# A helical minibinder against A-type ATP synthase subunit F

A phenylalanine projects from a helix beside a hydrophobic β-sheet, marking the site considered here on A-type ATP synthase subunit F from the DPANN group. The binder is a 71-residue, three-helix protein. All structures are modelled, and every effect on binding is a computational judgement of the predicted interface, not a measurement.

Target sequence: MYNIATFGSDKFTLGFNLCGIKESFVVSGRDEANKTAKELLSNKEIGLVIIEAEVFNNLKADIKDKTLTTVSPIFVVLKEKDQKDDSLRLMIKKAIGIDLLNEEEKER

Starting binder sequence: SPREELEELADKLKNKKNIPKKEKKSILQTAFKKAYKVISEAKEEDNEEVIEEGKEVISLLQEILNLIMSQ

In silico complex, binder last:
Amino acid sequence: MYNIATFGSDKFTLGFNLCGIKESFVVSGRDEANKTAKELLSNKEIGLVIIEAEVFNNLKADIKDKTLTTVSPIFVVLKEKDQKDDSLRLMIKKAIGIDLLNEEEKER
Amino acid sequence: SPREELEELADKLKNKKNIPKKEKKSILQTAFKKAYKVISEAKEEDNEEVIEEGKEVISLLQEILNLIMSQ
């Protein structure tokens, strides 16, 4: 049995965690991102890693190449322009009630 | 619907054997994109419904992952 993990900022991983992805690798900064990527590349229990594009872009070239070519775990990079920000942000906001500026989210 | 597409994919994978490594990655990428459509799309103002649908599609993605990686 293989786990799914998310790898990114707090806000990136929170929405997936709320939907049942319990393995969250929260990092800030370049050094943490590279260290965590190395650990994920050698993790035998994780089969799929969903990585935030900003974190992926902070990886060293050799580590970045390994994440793109490995088959266990398989890395899927989620880019901001490929995200449906409104839907995921809406789900996160409703679950934790943070965004007071969006009237559509105040619906009863 | 993306959920139904994921269910069909999981059913097909139960009957598949010896999936090539290159195809495994493609299947998982496609499955994740379908799951993300559900997670990312806002349809209504119902918090619990969005979260529950998200959980359903993540469970299906997990099943697909296990089917692919166990081969």
């Amino acid at each position: 049995m293989y786990n799914i993990a998310t790898f990114g900022s707090d806000k990136f991983t929170l929405g997936f965690n709320l939907c049942g992805i319990k393995e969250s690798f929260v990092v800030s900064g370049r050094d943490e991102a590279n260290k965590t990527a190395k650990e994920l590349l050698s993790n035998k229990e994780i089969g799929l890693v969903i990585i935030e594009a900003e974190v992926f872009n902070n990886l060293k070239a050799d580590i970045k190449d390994k994440t793109l070519t490995t088959v266990s775990p398989i890395f899927v990079v989620l880019k901001e322009k490929d995200q449906k920000d409104d839907s995921l942000r809406l789900m996160i906001k409703k679950a934790i009630g943070i965004d007071l500026l969006n009237e559509e989210e105040k619906e009863r | 619907s993306p959920r139904e597409e994921l269910e069909e994919l999981a059913d097909k994978l139960k009957n598949k054997k010896n999936i090539p490594k290159k195809e495994k990655k493609s299947i998982l990428q496609t499955a994740f994109k379908k799951a993300y459509k559900v997670i990312s799309e806002a349809k209504e103002e119902d918090n619990e419904e969005v979260i529950e649908e998200g959980k359903e599609v993540i469970s299906l993605l997990q099943e697909i992952l296990n089917l692919i990686m166990s081969q």

Replacements are always in the binder. Each variant is made from, and compared with, the best design so far, called the parent.

## Helix 2 and the target's sheet

The first variant combines K25M and Y36L. Binder K25 hydrogen-bonds to the backbone of target L68 and lies against I74, while binder Y36 rests on target F16 and L78. Predicted affinity is much lower, and no reliable bound arrangement emerges. Methionine cannot donate lysine's hydrogen bond and leucine offers less surface than tyrosine, so either loss could be responsible.

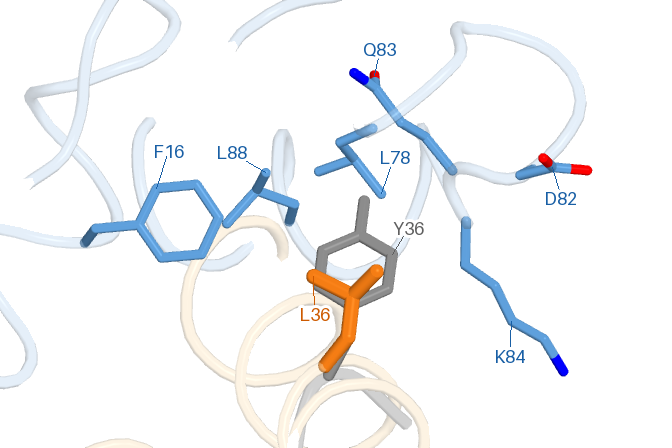
Y36L overlaid on the parent's pose near target F16 and L78, with the old side chain gray, the new one orange and target residues blue. Only one of the repeated predictions is pictured each time, with dashes for its possible hydrogen bonds; the text goes by what most predictions agree on, which may be fewer bonds.

E41D shortens an acidic helix 2 residue that has no consistent contact with the target. Predicted affinity is essentially unchanged. The binder moves, but D41 also stays unengaged, suggesting that side-chain length matters little here.

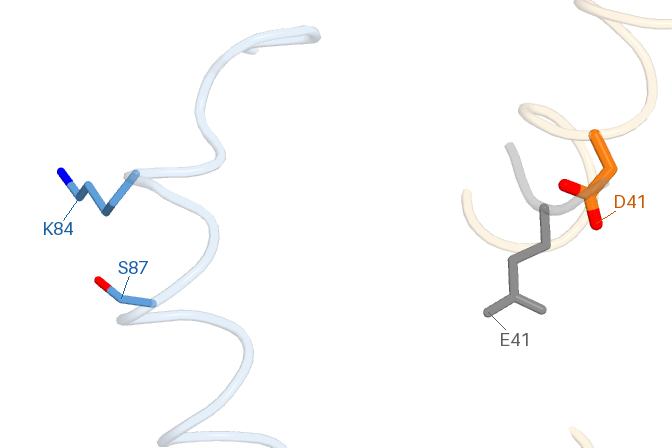
E41D with target K84 and S87.

F32I alters a helix 2 residue that sits among target F16, I50, V76 and L78. This variant is a far poorer predicted binder and cannot be placed with confidence. Isoleucine keeps the hydrophobic character, but it is smaller and β-branched, and probably cannot fill the space the ring spans between the target's helix and sheet.

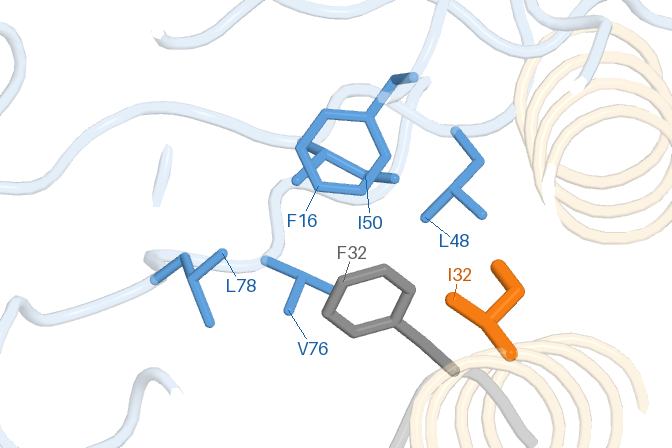
F32I overlaid on the parent's pose, with target F16, L48, I50, V76 and L78.

K25E reverses the charge of the lysine that meets target L68 and I74, and the accompanying E45D shortens a residue with no persistent contact. The pair lowers predicted affinity. In a shifted pose, E25 only grazes target T70 and I74, and D45 remains unengaged. Binder L28 loses target I74, and binder M69 loses target S72. A carboxylate cannot donate a hydrogen bond to a backbone carbonyl, making K25E the likelier cause, though it is not tested alone.

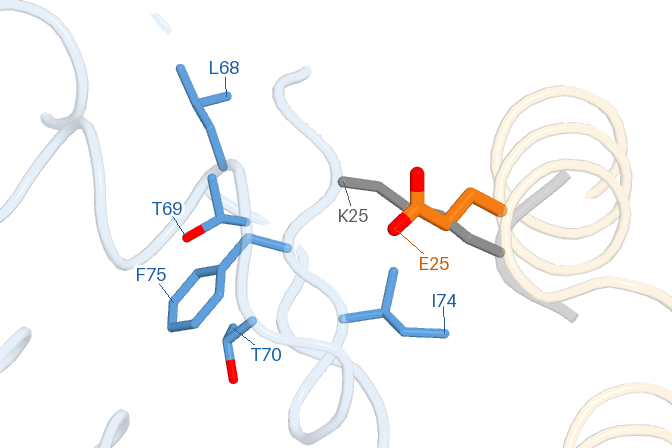
K25E with target L68, T70 and I74.

## The C19 patch and the flanks of the sheet

I58L changes the branching of a helix 3 residue that leans on target C19 and I21. The result is a poorer predicted binder. L58 keeps both partners, while the pose shifts and binder Q29 settles onto target V76. These contacts do not explain the decline, although isoleucine's shape may simply fit better.

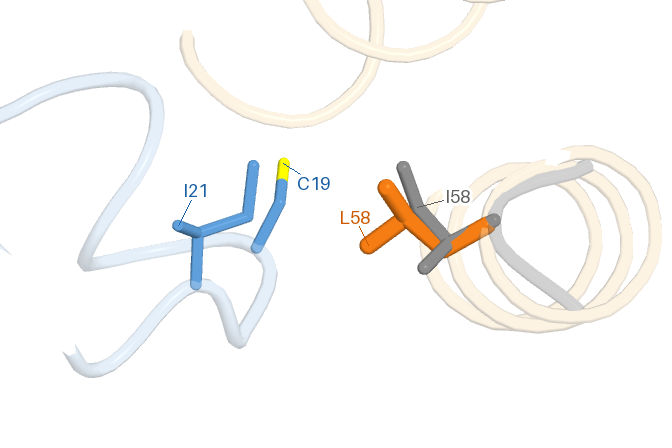
I58L with target C19 and I21, the parent overlaid on the new pose.

Q29M substitutes a hydrophobic chain for a helix 2 glutamine that just brushes target V76. Predicted affinity stays about level. M29 now rests against V76, and a shift in pose brings binder K33 to target I92. Added nonpolar contact at this spot seems insufficient to improve the interface.

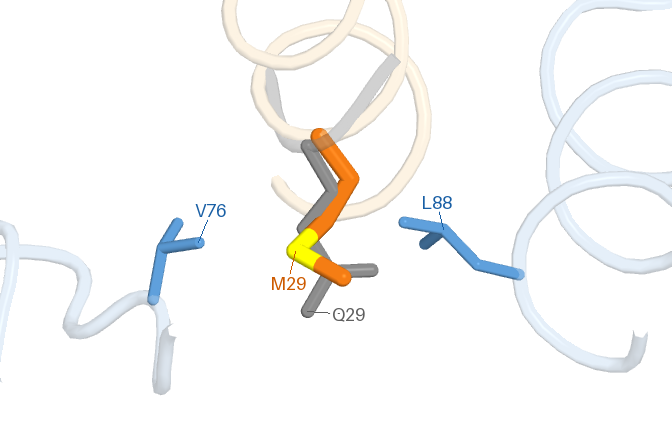
Q29M with target V76 and L88, the parent overlaid on the new pose.

I58Y puts an aromatic ring in place of the isoleucine on target C19 and I21. Predicted affinity is lower. Y58 contacts target I4, G20 and I21 but leaves C19, and binder L65 reaches target I4 as the pose adjusts. Since both leucine and tyrosine move the binder and fare worse, this position probably depends on shape more than on hydrophobic bulk.

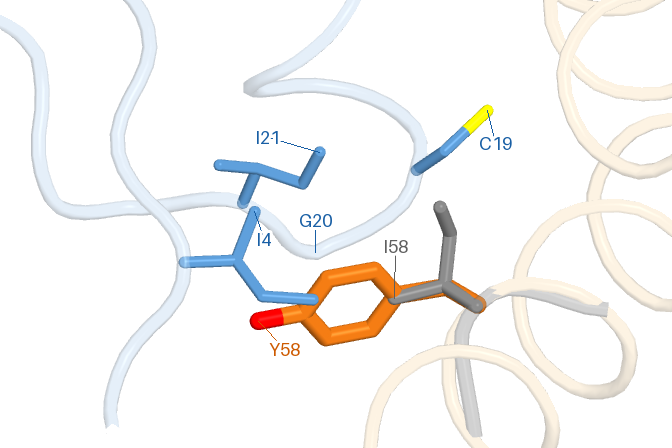
I58Y with target I4, C19, G20 and I21, the parent overlaid on the new pose.

A42G and E44P alter the end of helix 2, where neither original residue holds a contact. The variant is a comparable predicted binder. G42 stays free, whereas P44 lies against target G15, L18 and C19. The pose changes, and binder F32 loses target V76. The new packing may be offset by that loss, or by the helical cost of glycine and proline.

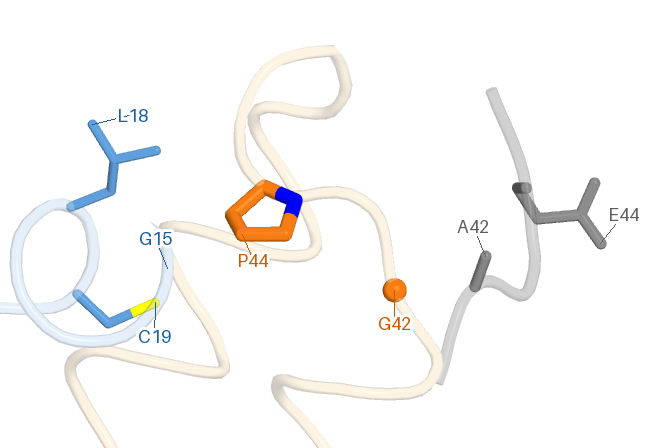
E44P and A42G with target G15, L18 and C19, the parent overlaid on the new pose.

K12L in helix 1 and K43P near the end of helix 2 remove two lysines, neither in regular contact with the target. Predicted affinity is higher, and this variant becomes the parent. Neither new residue makes a lasting contact in this model, although binder Q29 gains packing on target V76. The contacts offer little explanation, and the benefit cannot be assigned to either replacement.

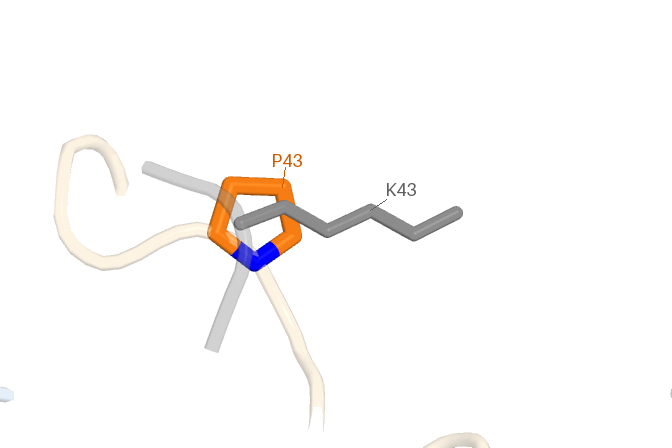
K43P, with no target residue near enough to be shown.

I39P introduces proline further inside helix 2, at a residue that touches target C19 in the new parent. This makes a poorer predicted binder. P39 contacts target F16 and C19, and the repositioned binder brings its E5, Q29 and T30 to target L88, the F75 backbone and M91, respectively. However, binder F32 leaves target F16, and binder L61 leaves target I4 and L48. Proline lacks the amide hydrogen a helix needs, and may distort the segment carrying the central side chains.

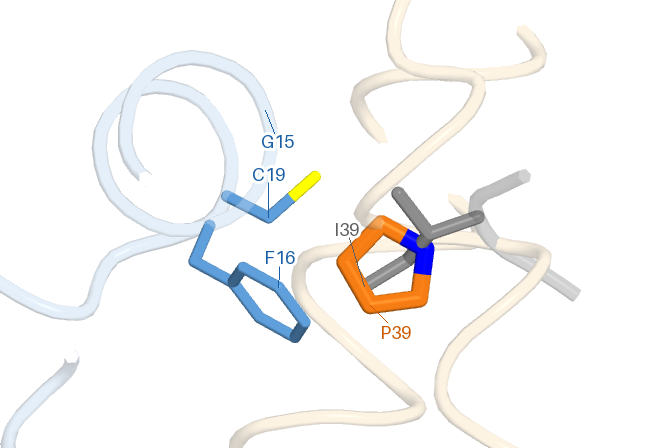
I39P with target G15, F16 and C19, the parent overlaid on the new pose.

## The hydrophobic centre

Y36L is next paired with L61D. Binder Y36 covers target F16 and L78, and binder L61, on helix 3, lies on target I4 and L48. Predicted affinity is far lower, with no dependable pose. Burying aspartate against nonpolar residues should be costly. Both variants containing Y36L fare very poorly, which casts suspicion on it too, but neither isolates it.

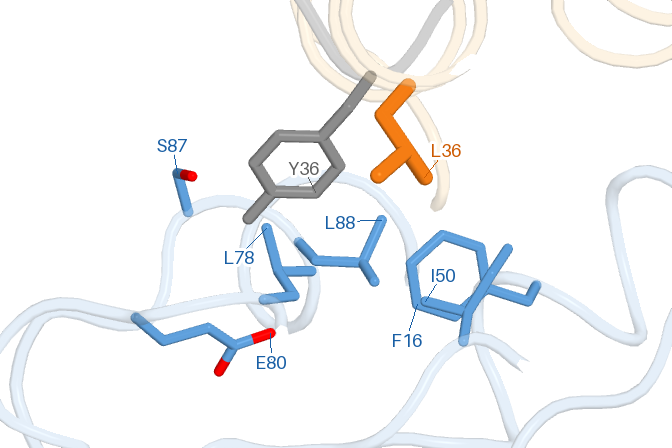
Y36L overlaid on the parent's pose, with target F16, I50, L78 and E80.

L28Y enlarges the helix 2 residue that sits on target I74. The variant is a much poorer predicted binder, and its position on the target is uncertain. The space over the sheet probably accommodates leucine but not a long, rigid ring with a polar tip.

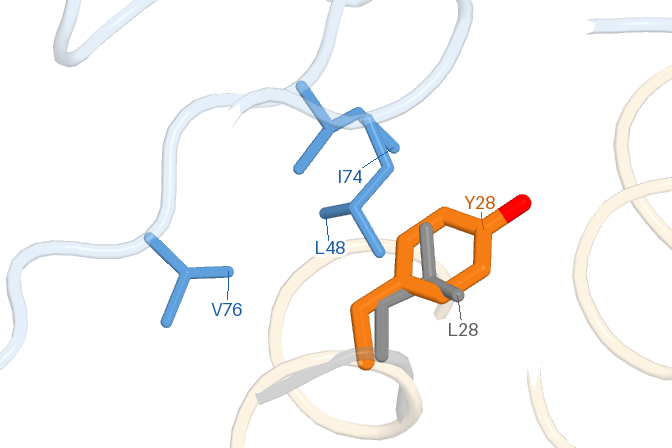
L28Y overlaid on the parent's pose, with target L48, I74 and V76.

## The strand edge and the M91 helix

K33Q places a neutral amide at a helix 2 position where lysine has no stable partner. Predicted affinity is higher, and the replacement is carried forward. Q33 lies against target L78 and hydrogen-bonds to the K79 backbone. In the shifted pose, binder K25 and Q29 bond to the backbone of target F75 and V77, respectively, and binder T30 meets target M91. Binder Q29, F32 and L61 give up packing on target V76, F16 and I4, respectively. Glutamine can both donate and accept hydrogen bonds, which likely suits the exposed backbone along this strand.

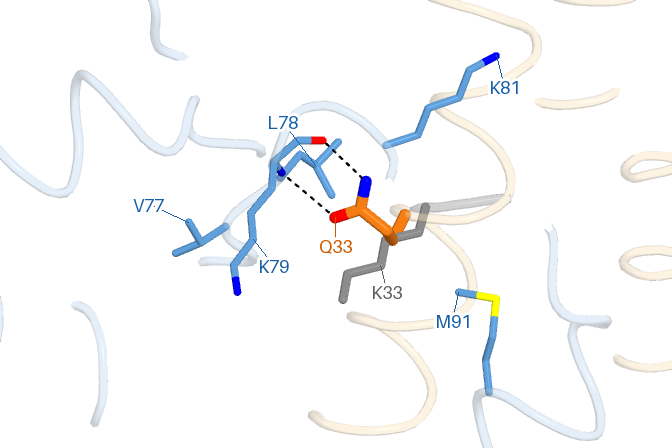
K33Q with target V77, L78 and K79, the parent overlaid on the new pose.

K21F and T30L add hydrophobic side chains to helix 2, where K21 has no sustained contact and T30 touches target M91. Together they give a better predicted binder, which becomes the parent. F21 lies on target V71 and I74, and L30 spans target M91 and I92. Binder Q29 regains target V76, while binder K34 loses a salt bridge to target D85. Covering more nonpolar surface plausibly outweighs that loss, though the two contributions cannot be separated.

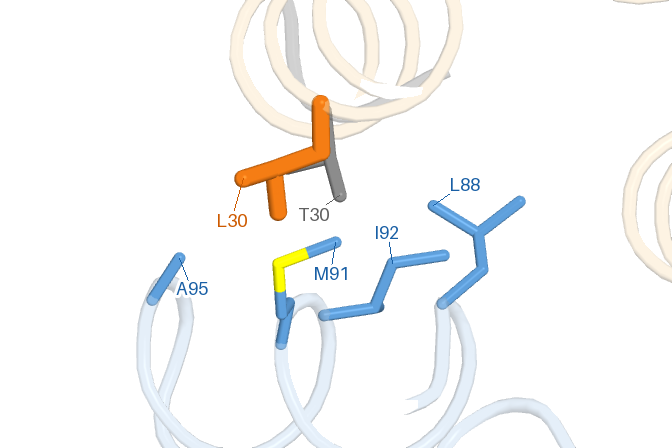
T30L with target L88, M91, I92 and A95.

Q29N shortens the glutamine that contacts target V76 and V77 and bonds to the V77 backbone. It comes with K37L, at a lysine salt-bridged to target D85. Predicted affinity barely changes. N29 keeps V76 and the hydrogen bond, but L37 finds no partner. Binder F32 and I39 gain target L78 and C19, respectively, and binder L28 loses target L48. The shorter amide appears adequate and the salt bridge dispensable, unless opposing effects cancel.

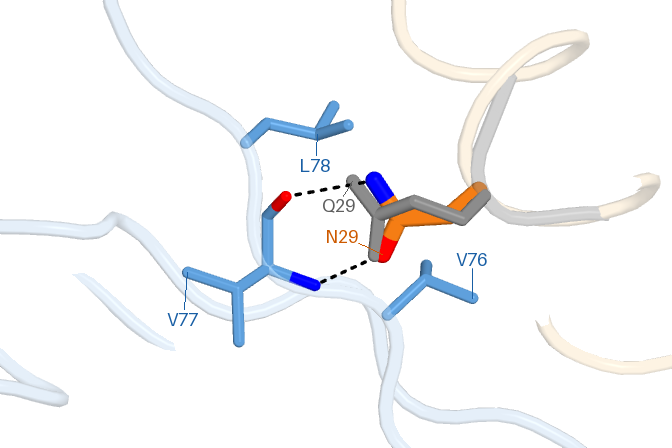
Q29N with target V76, V77 and L78.

S26A removes the hydroxyl from a serine in marginal contact with target I96. The variant is neither a better nor a poorer predicted binder. A26 makes no consistent contact, and binder E5, E23 and Q29 lose interactions with target L88, I96 and V76, respectively. The serine and these contacts probably contribute little.

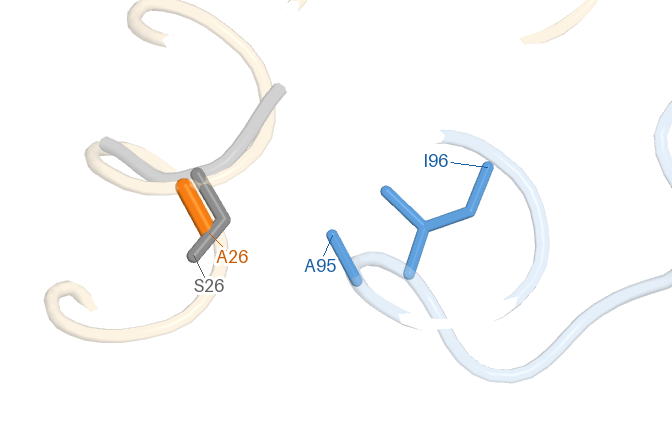
S26A with target A95 and I96.

Q29W and L30N replace the glutamine on target V76 and V77 and the leucine on target M91 and I92. Predicted affinity is much lower. W29 retains V76 and a hydrogen bond to the V77 backbone, while N30 touches only M91. Binder F32, I39 and Q62 gain packing, but binder L9, E23 and L28 lose target L88, I96 and L48, respectively. Polar asparagine may loosen the hold on the target's helix, or tryptophan may crowd the strand edge, and the pair leaves this unresolved.

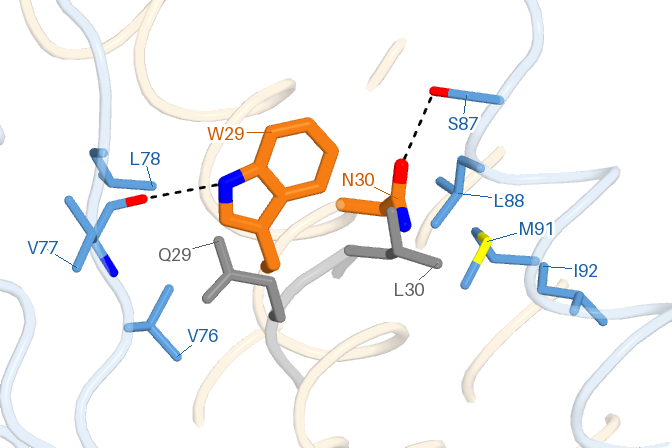
Q29W and L30N with target V76, V77, M91 and I92.

## The assembled interface

The best design carries K12L, K21F, T30L, K33Q and K43P. It is a far better predicted binder than the start, with a confidently modelled interface. In this complex, binder L12 reaches target L101 and binder P43 rests on target L14, G15 and L18, contacts not evident when those replacements first appear.

Final binder sequence: SPREELEELADLLKNKKNIPFKEKKSILQLAFQKAYKVISEAPEEDNEEVIEEGKEVISLLQEILNLIMSQ

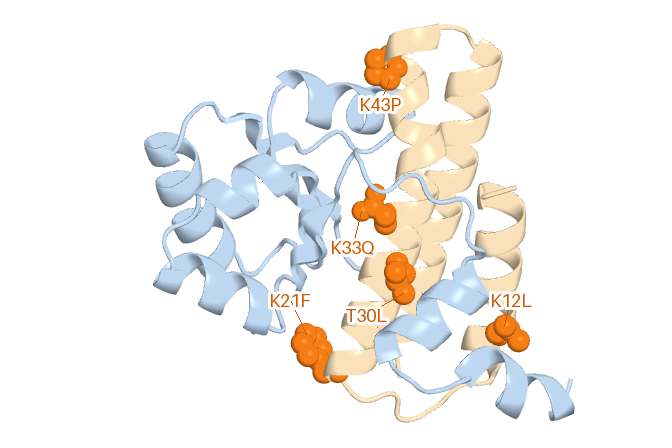
The whole final complex, with the target pale blue, the binder pale orange and side chains that differ from the start as orange spheres.

The predictions favor closely fitted hydrophobic side chains across the target's sheet and the patch beside it: phenylalanine at binder position 32 over target I50 and V76, leucine at 28 on target I74, and isoleucine at 58 on target C19 and I21. Paired replacements also support, less directly, tyrosine at 36 over target F16 and L78, leucine at 61, phenylalanine at 21 on target V71 and I74, and leucine at 30 on target M91 and I92.

Along the target's exposed backbone, the models favor hydrogen-bonding side chains, most clearly glutamine at binder position 33 and probably lysine at 25. Position 29 accepts glutamine or asparagine, and methionine in the starting design, while positions 26 and 41 tolerate conservative changes.

The predictions argue against reshaping the side chains at 28, 32 and 58 and against proline at 39, although proline is accommodated nearer the helix end. More tentatively, they disfavor an acid at 25 or 61, and tryptophan at 29 combined with asparagine at 30.